Changing a minibinder for an anti-sigma factor antagonist

The target is an anti-sigma factor antagonist from Micromonosporaceae, possibly a single domain of it.

Target sequence: MVTCVAAHLRIAVDASGPSAVVTVGGDLDYPMADTLGRTIDELLGTGPAAVVVDLAGLTFIDSTGLSVLVHAWRKGIESGTPVRLRGQPPFVAAILDITGISELFARQVSRATADPGSATA

Starting binder: SSSDRREMKRLHRQISRLMRQFKRMYDKMAEDDDDETREELEEIRRELRKAFKKYLELFLEEEEEED

The predicted pose of the binder on its target:
Amino acid sequence: MVTCVAAHLRIAVDASGPSAVVTVGGDLDYPMADTLGRTIDELLGTGPAAVVVDLAGLTFIDSTGLSVLVHAWRKGIESGTPVRLRGQPPFVAAILDITGISELFARQVSRATADPGSATA
Amino acid sequence: SSSDRREMKRLHRQISRLMRQFKRMYDKMAEDDDDETREELEEIRRELRKAFKKYLELFLEEEEEED
Repeated sequence: MVTCVAAHLRIAVDASGPSAVVTVGGDLDYPMADTLGRTIDELLGTGPAAVVVDLAGLTFIDSTGLSVLVHAWRKGIESGTPVRLRGQPPFVAAILDITGISELFARQVSRATADPGSATA
Repeated sequence: SSSDRREMKRLHRQISRLMRQFKRMYDKMAEDDDDETREELEEIRRELRKAFKKYLELFLEEEEEED
């Protein structure tokens, strides 16, 4: 397990299993949001079954943090590796819904696990 | 482009302000559910969605240029 601590942001990585889990605590904002983005990019490069971003410890997220999540979604699509979010605190979940980011991640999971026909039934 | 970067910085500041306002009103709504707070929250929600949509469009253009 690898832990990276930057000002007001904690990132812990557990890549011991087939999926890599990235646990995030604190405020996901500038300037430390880039650290999370680089961490996810590196994990995607190792070829895990999935990258799971655990948001249960988040206290706040800003536009830079949101952009990091969008970047991770895009890179997951490009690598063919699902990127999943979990544990979103209610406020964070509300923000992800308002911005449309939850829909991006929902489509990724649906396409990875569902028959294309089921999305339009 | 430098014009896109300037607009992204402007939107970043705007979105940051809106997200803090949303957080404050969101917490207030959880403690004291009233119509005025609900209406203000919906207005902030619309503003945030509009601003982030534009920010995301520019952000994804910059990512494509780098890739």

Every structure and binding outcome here is a computer prediction, and none has been measured.

The binder's Leu48 and Arg49, in its second helix, touch target Ile98, while its loop residue Asp67 makes no steady contact. If it carried L48F, R49P and D67R, would predicted binding get stronger?

Result: No, it weakens. Phe48 reaches target Ile95, Ile98 and Thr99, and Pro49 still meets Ile98. Proline may strain the helix, and Arg67 sits near the like-charged target Lys75, but neither effect is isolated.

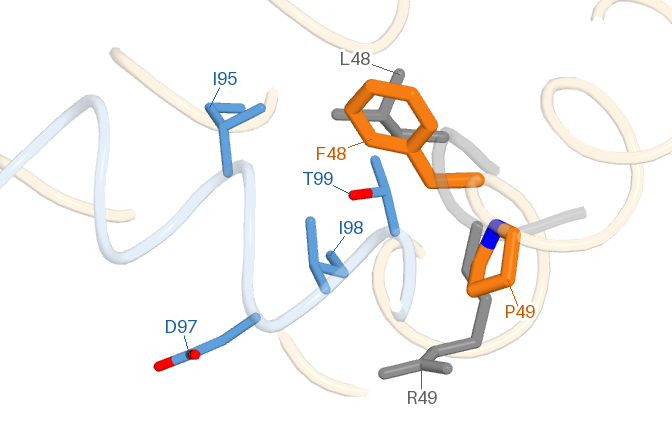
L48F and R49P beside target Ile95, Ile98 and Thr99, with old side chains gray, new ones orange and target residues blue. Dashes in these pictures mark polar contacts in a single prediction; the text follows the consensus of the predictions, so the two can differ.

Had R49A alone replaced that arginine beside target Ile98, would the modelled binder hold on more firmly?

Result: No, about as firmly as before. Ala49 still touches Ile98, so the long, charged side chain seems dispensable.

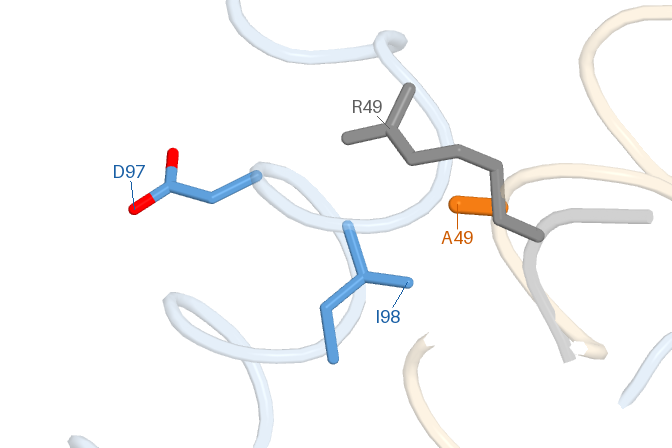
R49A near target Asp97 and Ile98.

Met19, in the binder's first helix, rests against target Ile61, Asp62, Leu66 and Ile95. Is M19I predicted to be favourable?

Result: Yes, and this mutant becomes the parent sequence. Ile19 keeps Asp62 and Ile95, trading the others for target Phe60 and Phe91. A stiffer, branched side chain may fit better among these aromatic rings.

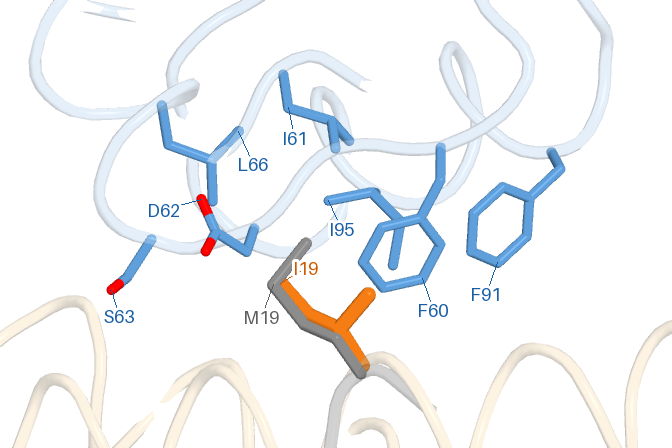
M19I among target Phe60, Ile61, Asp62, Leu66, Phe91 and Ile95.

Binder Phe22 lies on target Phe91, Ala94, Ile95 and Ile98. Would F22Q strengthen computed binding?

Result: No, it weakens greatly. Gln22 only grazes the last three, and binder Tyr26 loses target Pro90. A polar amide is probably a poor cover for this hydrophobic patch.

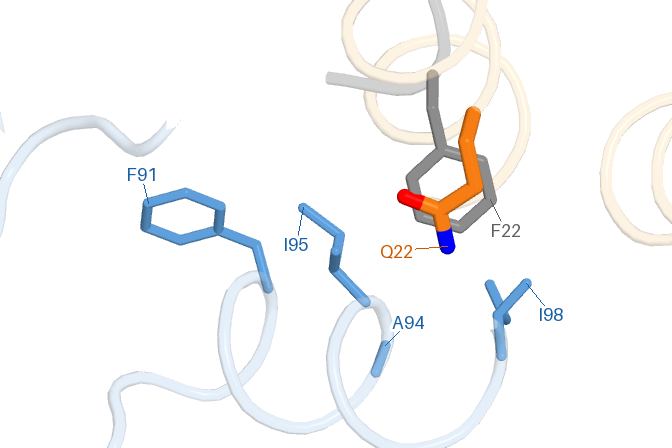
F22Q facing target Phe91, Ala94, Ile95 and Ile98.

Next door, binder Lys23 touches target Phe60 and Phe91. With K23F, would the predicted hold be firmer?

Result: No, far less firm. Phe23 meets the same two rings, and binder Phe59 loses target Ser67. The contacts hardly explain so large a drop.

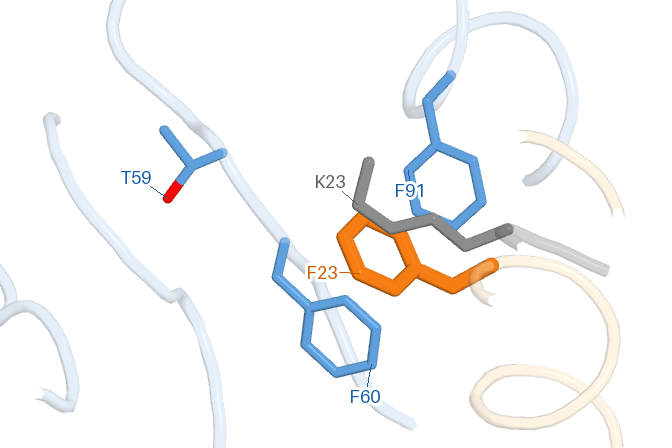
K23F beside target Phe60 and Phe91.

The binder's Tyr26 touches target Pro90 and Phe91, Arg49 now just brushes Ile98, and Phe59 meets Ser67 and Val70. Are Y26F, R49A and F59M together expected to help?

Result: Yes, they are favourable, and all three enter the parent sequence. Phe26 and Ala49 keep the old contacts, and Met59 touches Val70. Binder Ser16 gains a hydrogen bond to target Ser63, and binder Leu60 reaches target Arg74. R49A was neutral earlier, which points toward the other two changes without separating them.

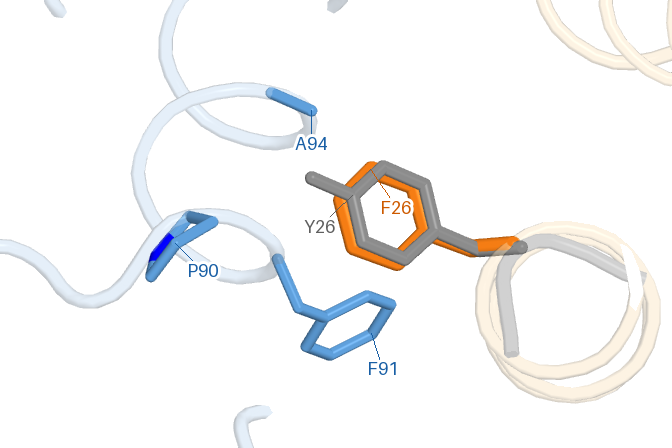
Y26F beside target Pro90, Phe91 and Ala94.

Binder His12 touches target Ser63, hydrogen-bonds to Ser63 and Thr64, and makes a backbone hydrogen bond to Ser63 too. Would H12A make modelled binding stronger?

Result: Yes, and H12A joins the parent sequence. Only the backbone bond remains, so the contacts do not explain the gain. Alanine's preference for helices may contribute.

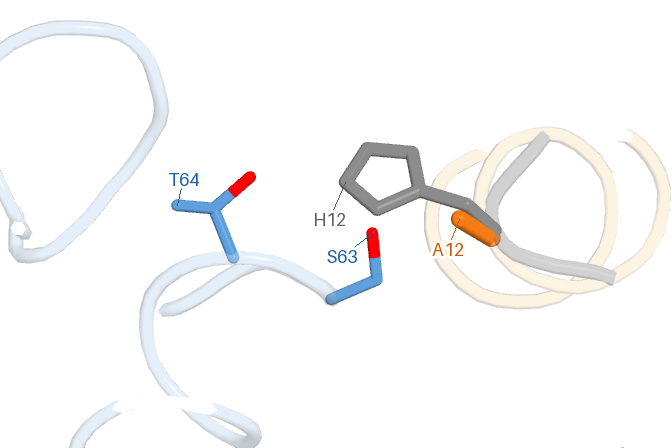
H12A near target Ser63 and Thr64.

Binder Ser16 hydrogen-bonds to target Ser63, including its backbone. Had it been changed by S16D, would the computed grip be firmer?

Result: No, about the same. Asp16 keeps those bonds and touches target Asp62, but like charges come together and binder Ala12 loses its backbone bond. Gains and costs may cancel.

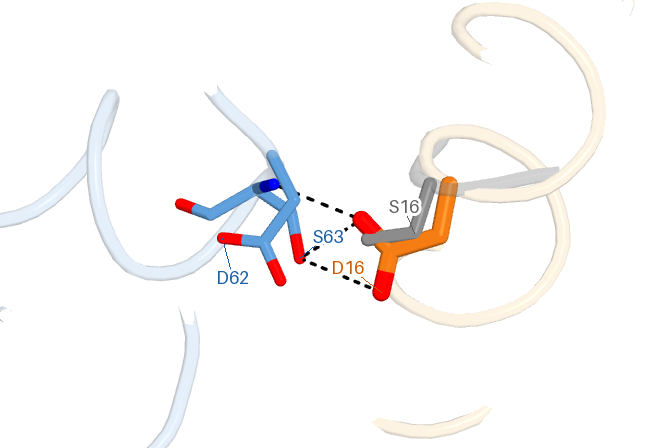
S16D beside target Asp62 and Ser63.

The binder's Phe26 touches target Pro90 and Phe91, Leu48 touches Ile98, and Met59 now spans Ser67, Val70 and His71. Is the combination F26V, L48F and M59N predicted to be favourable?

Result: No, highly unfavourable. Phe48 adds target Leu66, Ile95 and Thr99, but Val26 has no steady contact and Asn59 scarcely reaches Ser67. Lost hydrophobic cover is a plausible cause, though L48F is never tested alone.

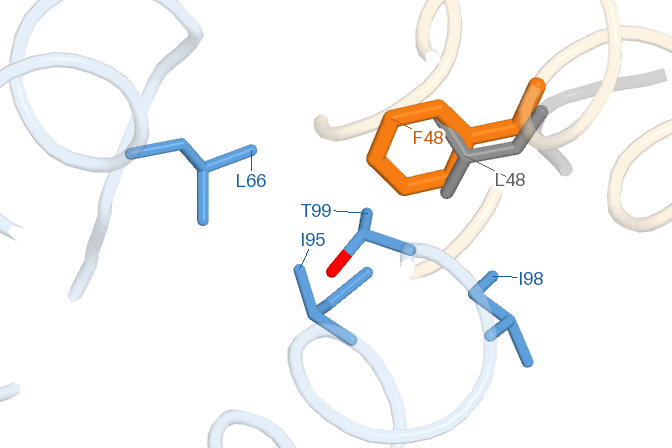
L48F among target Leu66, Ile95, Ile98 and Thr99.

Gln14, in the binder's first helix, has no steady target contact. Would Q14L strengthen predicted binding?

Result: No, it stays about the same, although binder Met59 loses target His71. Leu14 also finds no partner, so its hydrophobicity presumably goes unused.

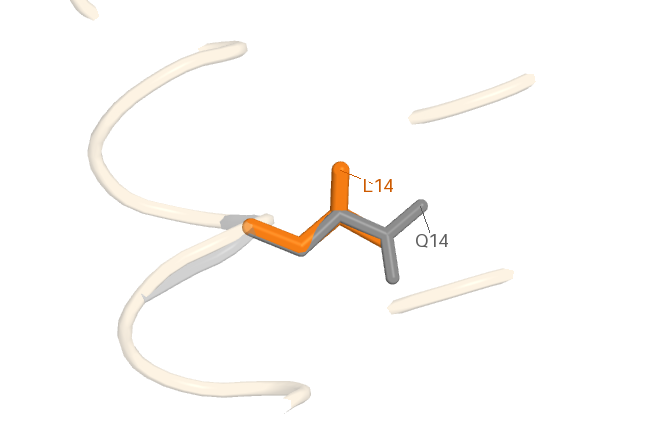
Q14L, with the old binder laid onto the new pose and no target residue close enough to draw.

Binder Ser16 bonds to target Ser63, while binder Arg24 and Glu39 have no steady partners. With S16D, R24V and E39A, would the modelled hold tighten?

Result: No, it is much as before. Asp16 again bonds to Ser63 near the like-charged target Asp62, and Val24 and Ala39 stay out of contact. Binder Ala12 loses its backbone bond and binder Arg20 loses target Phe60, apparently at little net cost.

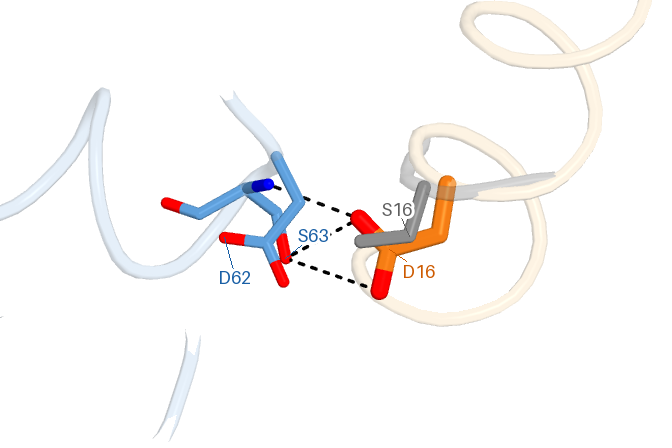
S16D near target Asp62 and Ser63.

Lys50, in the binder's second helix, also lacks a steady contact. Is K50S favourable in the prediction?

Result: It is neutral. Ser50 stays clear of the target, which likely explains the tolerance, and binder Met59 again loses target His71.

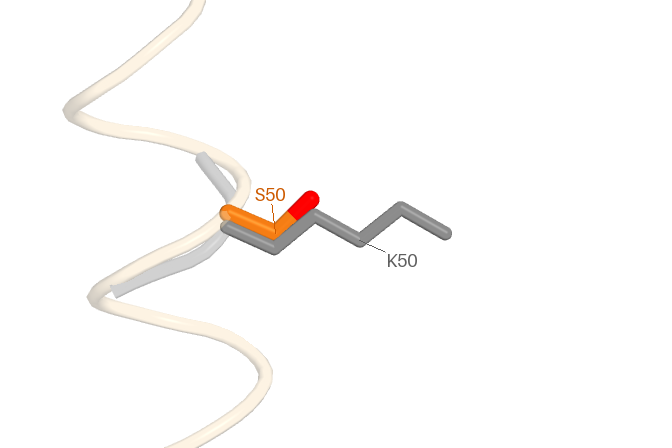
K50S, with no target residue close enough to draw.

Binder Phe52 sits against target Leu66, Thr99 and Ile101. If the binder carried F52D, would computed binding get stronger?

Result: No, it gets much weaker. Asp52 keeps only Thr99. A short, charged group probably leaves this hydrophobic surface uncovered and is costly to shield from water.

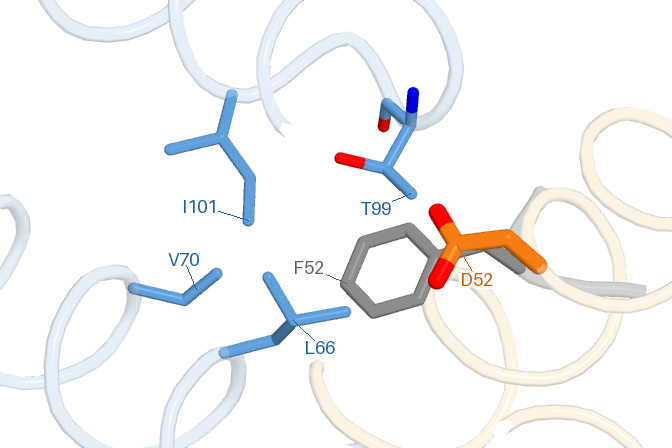
F52D facing target Leu66, Val70, Thr99 and Ile101.

Binder Ala12 makes only its backbone hydrogen bond to target Ser63. Would A12Q give a firmer predicted hold?

Result: No, about as firm. Gln12 keeps the bond and leans on Ser63, while binder Met59 loses target His71. Since glutamine does as well as alanine, small size alone is unlikely to explain the gain over histidine.

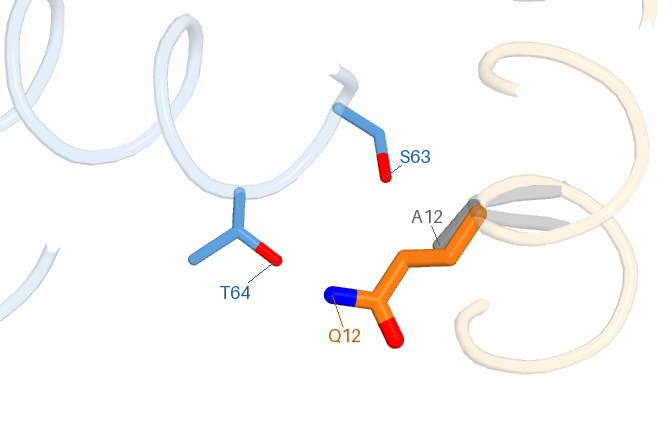
A12Q near target Ser63 and Thr64.

The binder's Ile15 touches target Ser63, Ile19 touches Phe60, Asp62 and Ile95, and Phe52 touches Leu66, Thr99 and Ile101. Are I15Y, I19L and F52M expected to favour binding?

Result: No, they are very unfavourable, and this mutant has no reliably predicted placement on the target. Reshaping three interface side chains may spoil the fit, but there are no trustworthy contacts to show how.

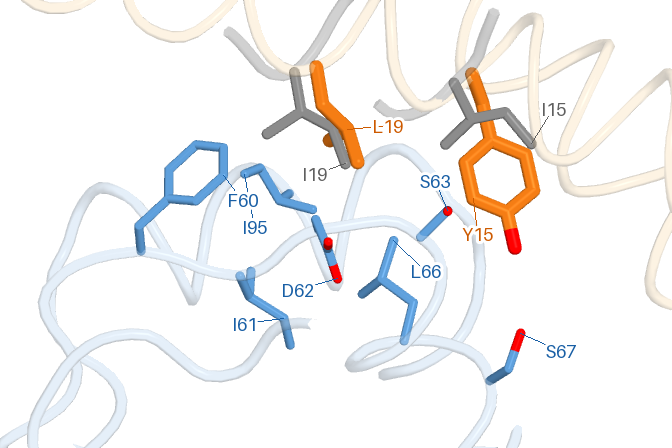
I19L and I15Y with target Phe60, Asp62, Ser63, Leu66 and Ile95.

Binder Ser16 bonds to target Ser63, Lys23 touches Phe60 and Phe91, and Phe52 covers Leu66, Thr99 and Ile101. Would S16R, K23T and F52M strengthen modelled binding?

Result: No, it weakens sharply. Arg16 swaps the Ser63 bonds for salt bridges to target Asp29 and Asp62, Thr23 hardly reaches Phe91, and Met52 loses Ile101. Binder Phe22, Tyr55 and Met59 also lose contacts. The new salt bridges apparently cannot offset these losses, though no single change can be blamed.

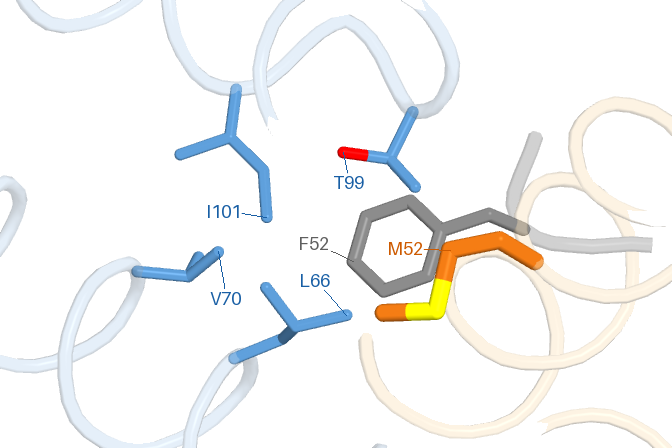
F52M beside target Leu66, Val70, Thr99 and Ile101.

Binder Phe22 still covers target Phe91, Ala94, Ile95 and Ile98. With F22W, would the computed hold be firmer?

Result: No, less firm, though the loss is smaller than with glutamine. Trp22 touches the same residues, and binder Ile19 regains Phe91. The contacts give no clear cause, but the larger ring may fit less comfortably.

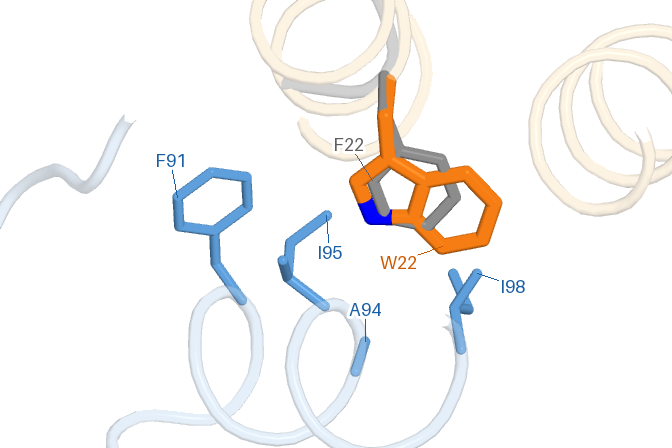
F22W against target Phe91, Ala94, Ile95 and Ile98.

Glu31, in the binder's first helix, has no steady target contact. Is E31A predicted to be favourable?

Result: Neither favourable nor harmful. Ala31 makes no steady contact either, so this charge seems to matter little.

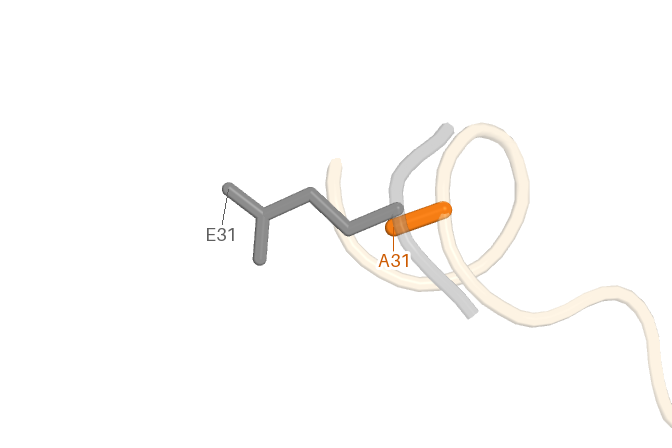
E31A, with no target residue close enough to draw.

The best design carries H12A, M19I, Y26F, R49A and F59M. It is predicted to bind far better than the starting binder, with a confidently modelled interface.

Final binder: SSSDRREMKRLARQISRLIRQFKRMFDKMAEDDDDETREELEEIRRELAKAFKKYLELMLEEEEEED

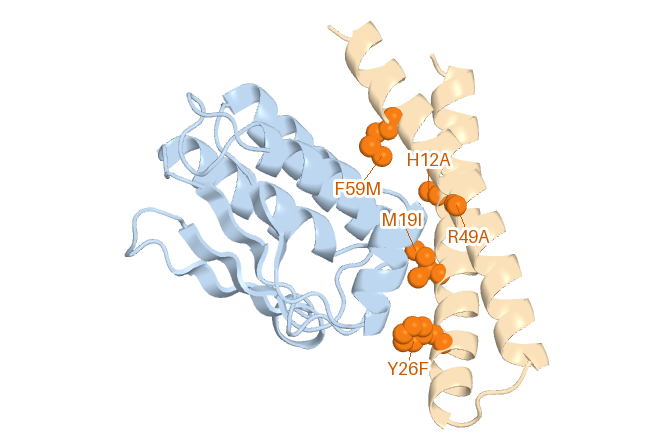
The final complex, with the target pale blue, the binder pale orange and side chains that differ from the start as orange spheres.

What does this target want from a binder? The predictions favour hydrophobic side chains of the proper shape: Phe22 over target Phe91, Ala94, Ile95 and Ile98, Phe52 over Leu66, Thr99 and Ile101, and Ile19 against Phe60 and Ile95. They also favour keeping binder Lys23 beside target Phe60 and Phe91. The binder's Phe26 at target Pro90 and Phe91, and Met59 at Ser67, Val70 and His71, are supported only as part of a group.

Around target Ser63, the predictions prefer alanine or glutamine to histidine at binder position 12, and accept serine or aspartate as the hydrogen-bonding residue at 16. The final model also has a hydrogen bond from binder Tyr55 to target Ser67 and a salt bridge from binder Glu63 to target Arg74, neither tested directly.

Binder positions 14, 24, 31, 39 and 50 tolerate the changes tried, and 49 accepts alanine. The predictions argue against glutamine or tryptophan at 22, phenylalanine at 23 and aspartate at 52, and suggest caution with proline inside a helix or with changing several interface residues at once.